Designing a minibinder against S-protein homolog 30

Our target was S-protein homolog 30, from the Brassicaceae. The site took in its largely hydrophobic N-terminal stretch and loops bearing both nonpolar and basic side chains.

The target sequence was: MLVTITCFGLNQACIKNHVVILNLLAPGRILEYHCYSNVDDLGVKRLDFNATPFTIKFHDEIPNLTKWNCILRQGPNNSMEYSYDVEVYKAGPRLIPRCGQLRAWAARIDGIYFARKYNTPLKRVLFWNK

The starting binder, 85 residues long, was: NNEEMEEMHKEWMRDILKRLGKGLLSEEELKKFVKEIEKMSYDELEKAFNAYEKVFQKKAEKILKEEGLEALKKFLAKIGFTLIV

All structures and binding outcomes were computed, and none was measured. Each candidate was built on the best design so far and compared with it, and its edits were dropped unless the prediction improved.

The first candidate was M5I/E11L, in the binder's first helix, where M5 rested on target H18 and E11 on target Q12. Relative to the start, predicted binding deteriorated. The isoleucine met target Y118 instead, and although the leucine still reached Q12, binder M8 and W12 lost it, suggesting that the helix sat less snugly.

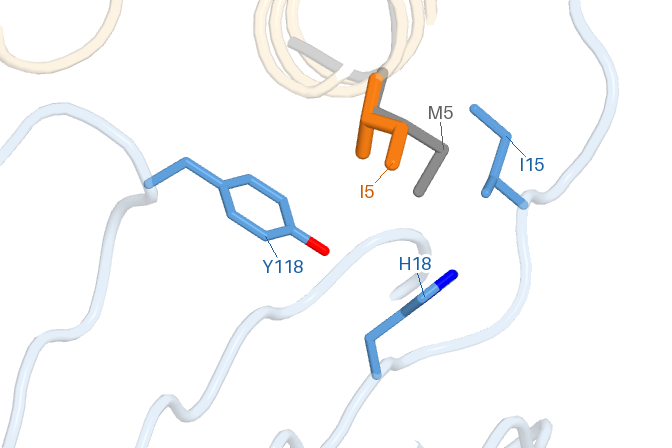
M5I is shown with target I15, H18 and Y118, the old side chain in gray, the new in orange and the target residues in blue. Here and below, any dashes link polar atoms that lie close in one sampled model; the text counts only contacts that most of the models share.

In N50K/T82F, the third helix's N50 had hydrogen-bonded to target R98, and T82, in the binder's strand, had paired with the backbone of target T6. The result was a loss of predicted affinity. The phenylalanine kept the pairing and reached target F8, but the lysine found no steady partner. A positive charge near R98 may have been unwelcome.

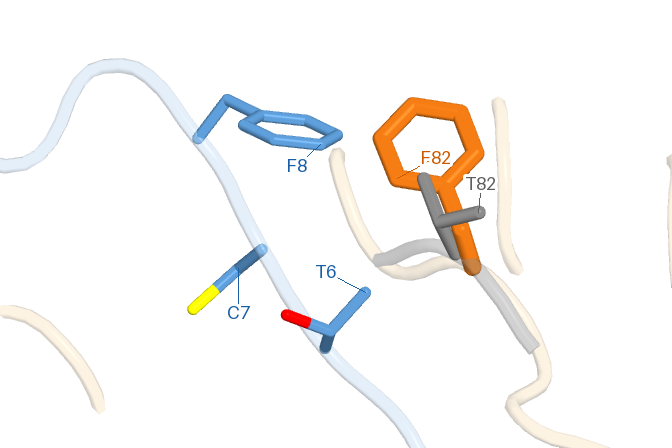
T82F is shown with target T6, C7 and F8.

E11R/D15L replaced two acids in the first helix. E11 had touched target Q12, while D15 lay against target L10 and N11 and hydrogen-bonded to the backbone of N11 and Q12. Modelled binding weakened. The arginine made no lasting contact, and the leucine only grazed target L10 and A13. Its side chain could not accept hydrogen bonds, which probably loosened the hold on this loop.

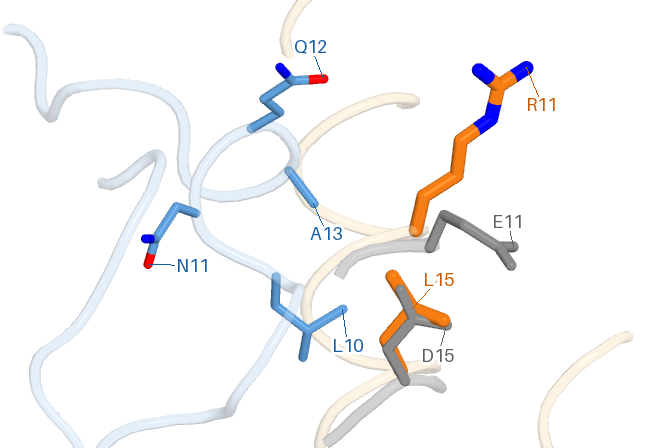
E11R/D15L is shown with target L10, N11, Q12 and A13.

Next came H9W/L76R. Binder H9 had hydrogen-bonded to the backbone of target C99 and G100, and L76, in the fourth helix, had leaned on target I5. Binding was expected to decrease sharply. No reliable complex emerged, so crowding by tryptophan and a charge beside a nonpolar patch were only possible explanations.

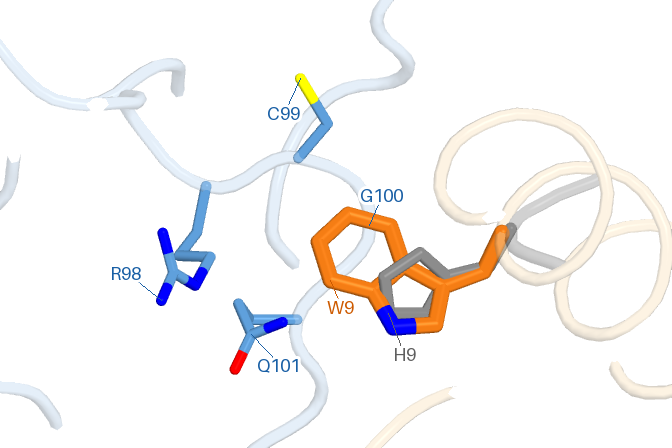
H9W, laid onto the earlier design's pose, is shown with target R98, C99, G100 and Q101.

In E6Y/I84V, the first helix's E6 had brushed target Y118, while the strand's I84 paired with target T4 and covered T4, I5 and T6. Against the best design so far, predicted binding declined. The tyrosine settled on Y118, and the valine kept the old contacts and added target I62, so the contacts did not explain the result.

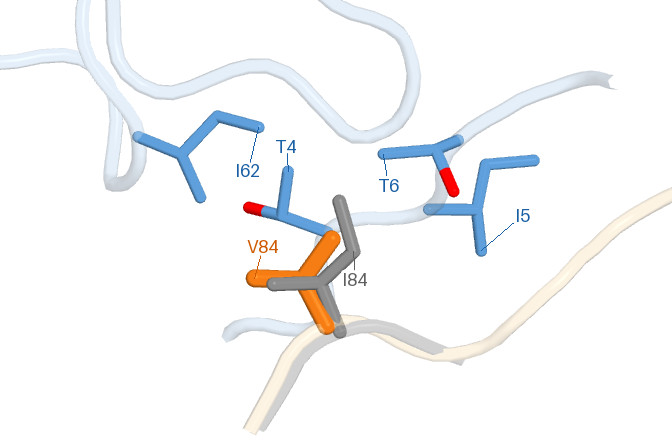
I84V is shown with target T4, I5, T6 and I62.

H9N/I84H revisited the histidine beside target C99 and G100 and the isoleucine over target T4 to T6. It gave a gain in predicted affinity, and both edits were carried forward. The asparagine kept the bond to the C99 backbone. The new histidine preserved the strand pairing, reached target I62 and hydrogen-bonded to T6, while binder W12 picked up target C14. A polar ring plausibly suited those threonines, though neither edit was tested alone.

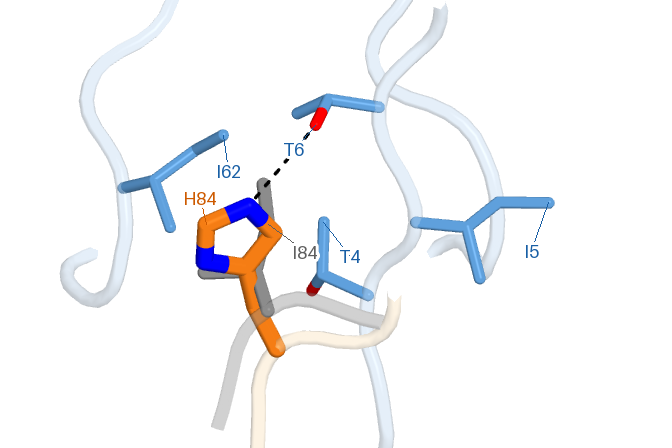
I84H is shown with target T4, I5, T6 and I62.

Y42F/E53R changed the third helix. Y42 had skimmed target G100 and Q101, while E53 hydrogen-bonded to the backbone of target L95 and I96 and formed a salt bridge with R98. Computed binding deteriorated greatly, and the binder could not be placed with confidence. Reversing the charge facing R98 was the likelier cause.

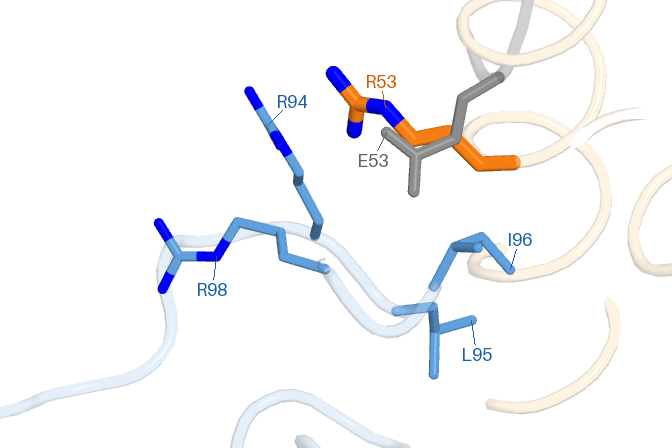
E53R is shown with target R94, L95, I96 and R98.

In F49Y/H84N, the third helix's F49 had pressed against target I96 and R98, and binder H84 against target T4, T6 and I62. Binding was expected to fall far below the best design so far. The tyrosine lost I96, and the asparagine lost I62 despite bonding to both threonines. Extra polar contacts apparently could not replace nonpolar packing.

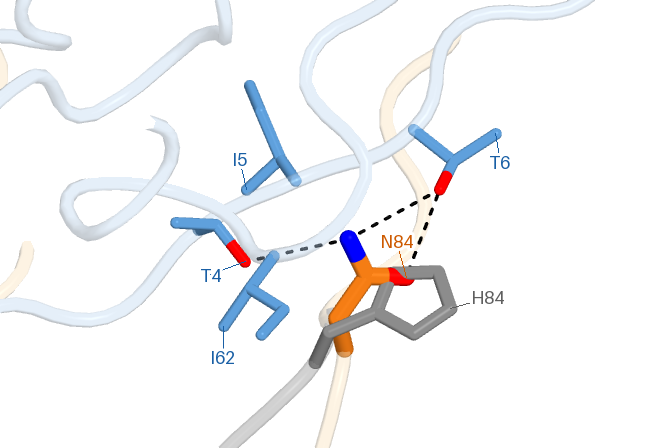
H84N is shown with target T4, I5, T6 and I62.

L20V/Y42H altered a first-helix leucine that lay on target I96 and the tyrosine at the edge of target G100 and Q101. Predicted binding worsened. The valine scarcely reached I96, and the histidine had no stable contact. Valine may have been too short to cover that hydrophobic surface.

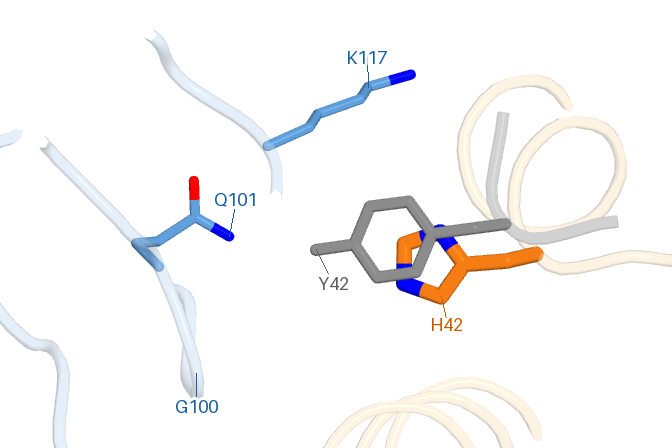
Y42H is shown with target G100, Q101 and K117.

In M8H/F81L, the first helix's M8 had touched target Q12 and I15, and the strand's F81 target I5 and C7. Predicted affinity dropped. Both replacements kept those partners, and the histidine added hydrogen bonds to Q12 and the backbone of target A13. However, binder W12 lost target Q12 and C14, and binder H84 its bond to target T6, so the cost may have fallen on neighbours.

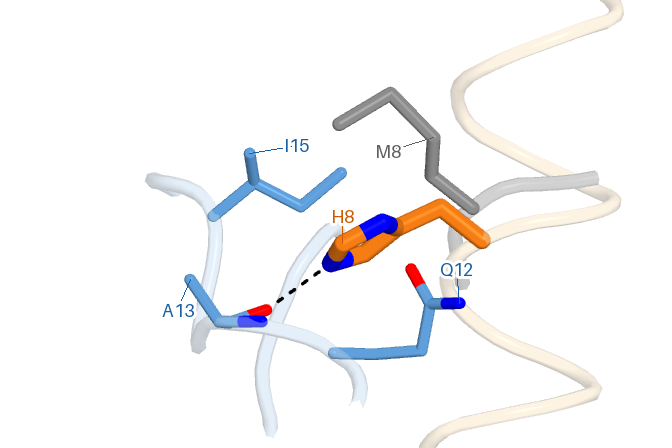
M8H is shown with target Q12, A13 and I15.

N9F/H84T replaced the side chains that hydrogen-bonded to target C99 and T6. Modelled binding deteriorated. The phenylalanine lay against target C99 and G100 without that bond, and the threonine bonded to target T4 but gave up I62 and the T6 bond. Missing polarity at one position and shorter reach at the other were plausible reasons.

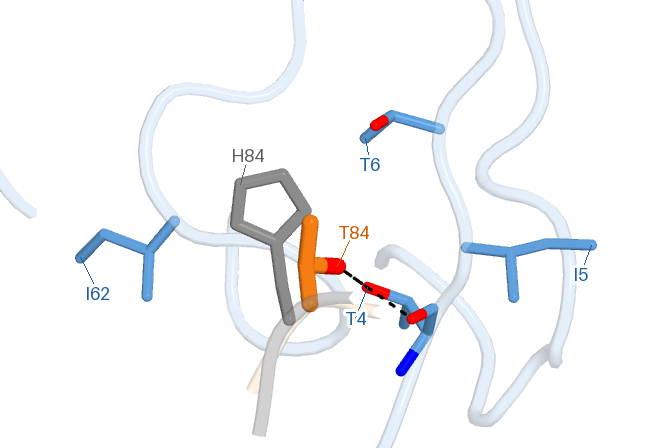
H84T is shown with target T4, I5, T6 and I62.

Then came E11V/L83T. Binder E11 had rested on target Q12, and the strand's L83 had only light contact with target V3, T4 and I5. Binding was expected to decrease greatly. The valine lost Q12, as did binder M8 and W12, while the threonine grazed T4 and I5. Every candidate replacing E11 shared those losses at M8 and W12, hinting that the glutamate helped position Q12.

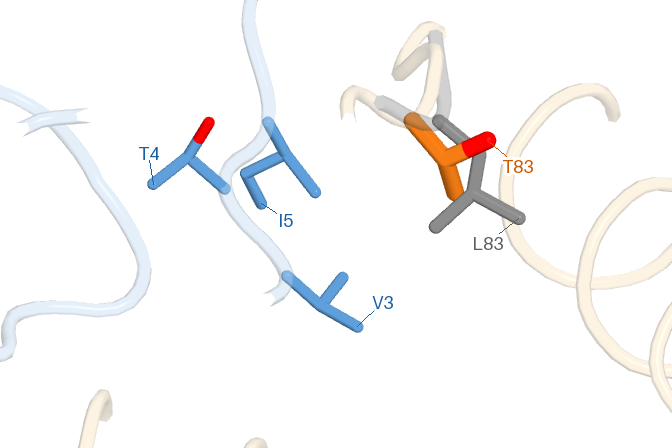
L83T is shown with target V3, T4 and I5.

In M8H/W12L, binder M8 had met target Q12 and I15, while W12, a helical turn along, spanned target Q12, C14, I96, R98 and C99. Relative to the best design so far, predicted binding deteriorated severely, with no dependable arrangement of the complex. Leucine was probably too small to bridge both loops as tryptophan had.

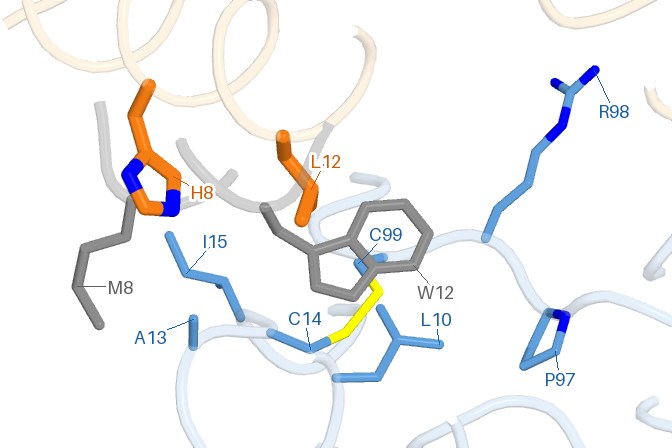
M8H/W12L is shown with target L10, A13, C14, I15, P97, R98 and C99.

With M5I/F49E, binder M5 had by then been touching target I15, H18, G100 and Y118, and binder F49 target I96 and R98. The outcome was a large loss of predicted affinity, and the binder's placement was uncertain. Burying a carboxylate against I96 may have cost more than any attraction to R98 could repay.

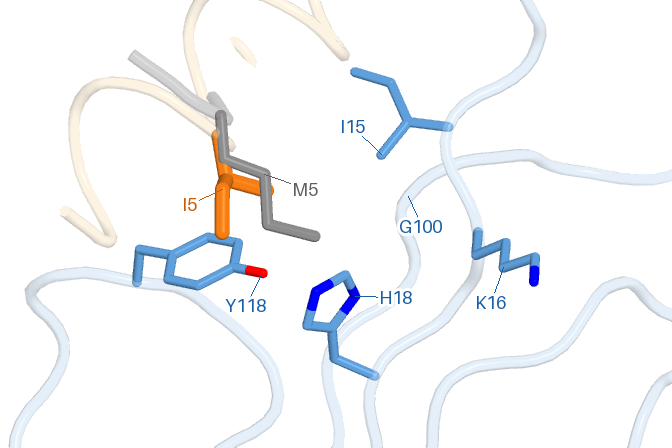
M5I is shown with target I15, K16, H18, G100 and Y118.

In I16L/T82S, the first helix's I16 had nestled against target C7, L10 and I96, and binder T82 had paired with target T6. Computed binding became much weaker. Those contacts all survived, and the serine added target F8. Losses elsewhere, including binder H84's bond to T6, suggested a subtle shift but hardly explained so large an effect.

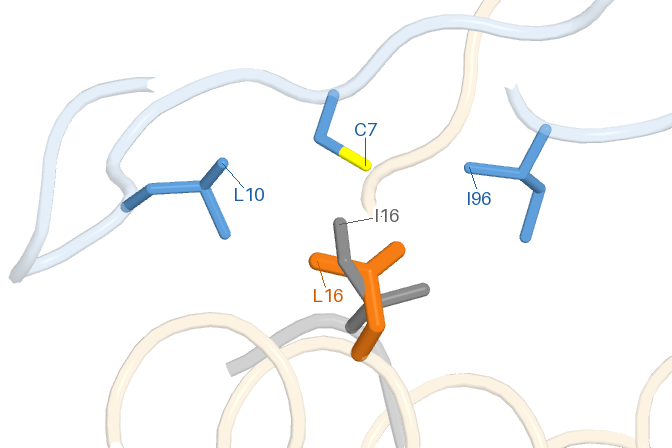
I16L is shown with target C7, L10 and I96.

I16T/Q57K changed that same isoleucine, together with a third-helix glutamine that had just brushed target L95. Binding was expected to increase, and both edits were kept. The threonine retained target C7 and I96 but released L10, while the lysine lay against L95. Binder D15, R19 and F56 gained target L10, C7 and I5, respectively. A smaller side chain with isoleucine's branching may have let its neighbours settle, or lysine's long hydrocarbon stem may have helped.

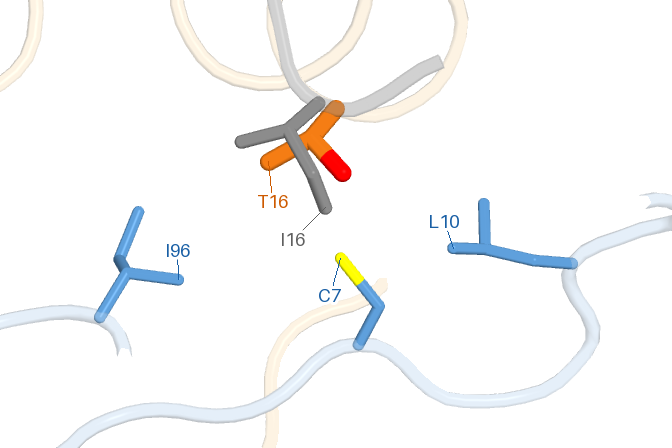
I16T is shown with target C7, L10 and I96.

The best design overall thus carried H9N/I16T/Q57K/I84H. Its interface was modelled with confidence, and its predicted binding was far better than at the start.

Its sequence was: NNEEMEEMNKEWMRDTLKRLGKGLLSEEELKKFVKEIEKMSYDELEKAFNAYEKVFKKKAEKILKEEGLEALKKFLAKIGFTLHV

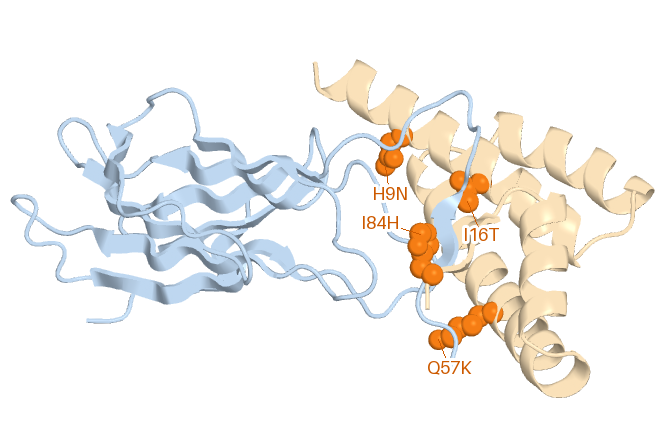
The final complex is shown with the target pale blue, the binder pale orange and the side chains that differ from the start as orange spheres.

So what did this target want? Since edits came in pairs, the lessons for single positions remained inferences. The predictions favored hydrophobic cover for target I96 from binder W12, L20, F49 and F81, with a compact, branched threonine at 16. They favored an acid at binder 53 and a neutral amide at 50 facing target R98, and a long side chain at 57 along target L95.

In the binder's first helix, they favored methionines at 5 and 8, a small hydrogen-bonding residue at 9, and acids at 11 and 15. In its strand, they favored backbone pairing with target T4 and T6, with a histidine at 84 able both to bond to T6 and to reach target I62. They disfavored positive charges near target R98, added polarity at binder 49, 76 or 83, bulk at 9, and smaller side chains at 12 or 20.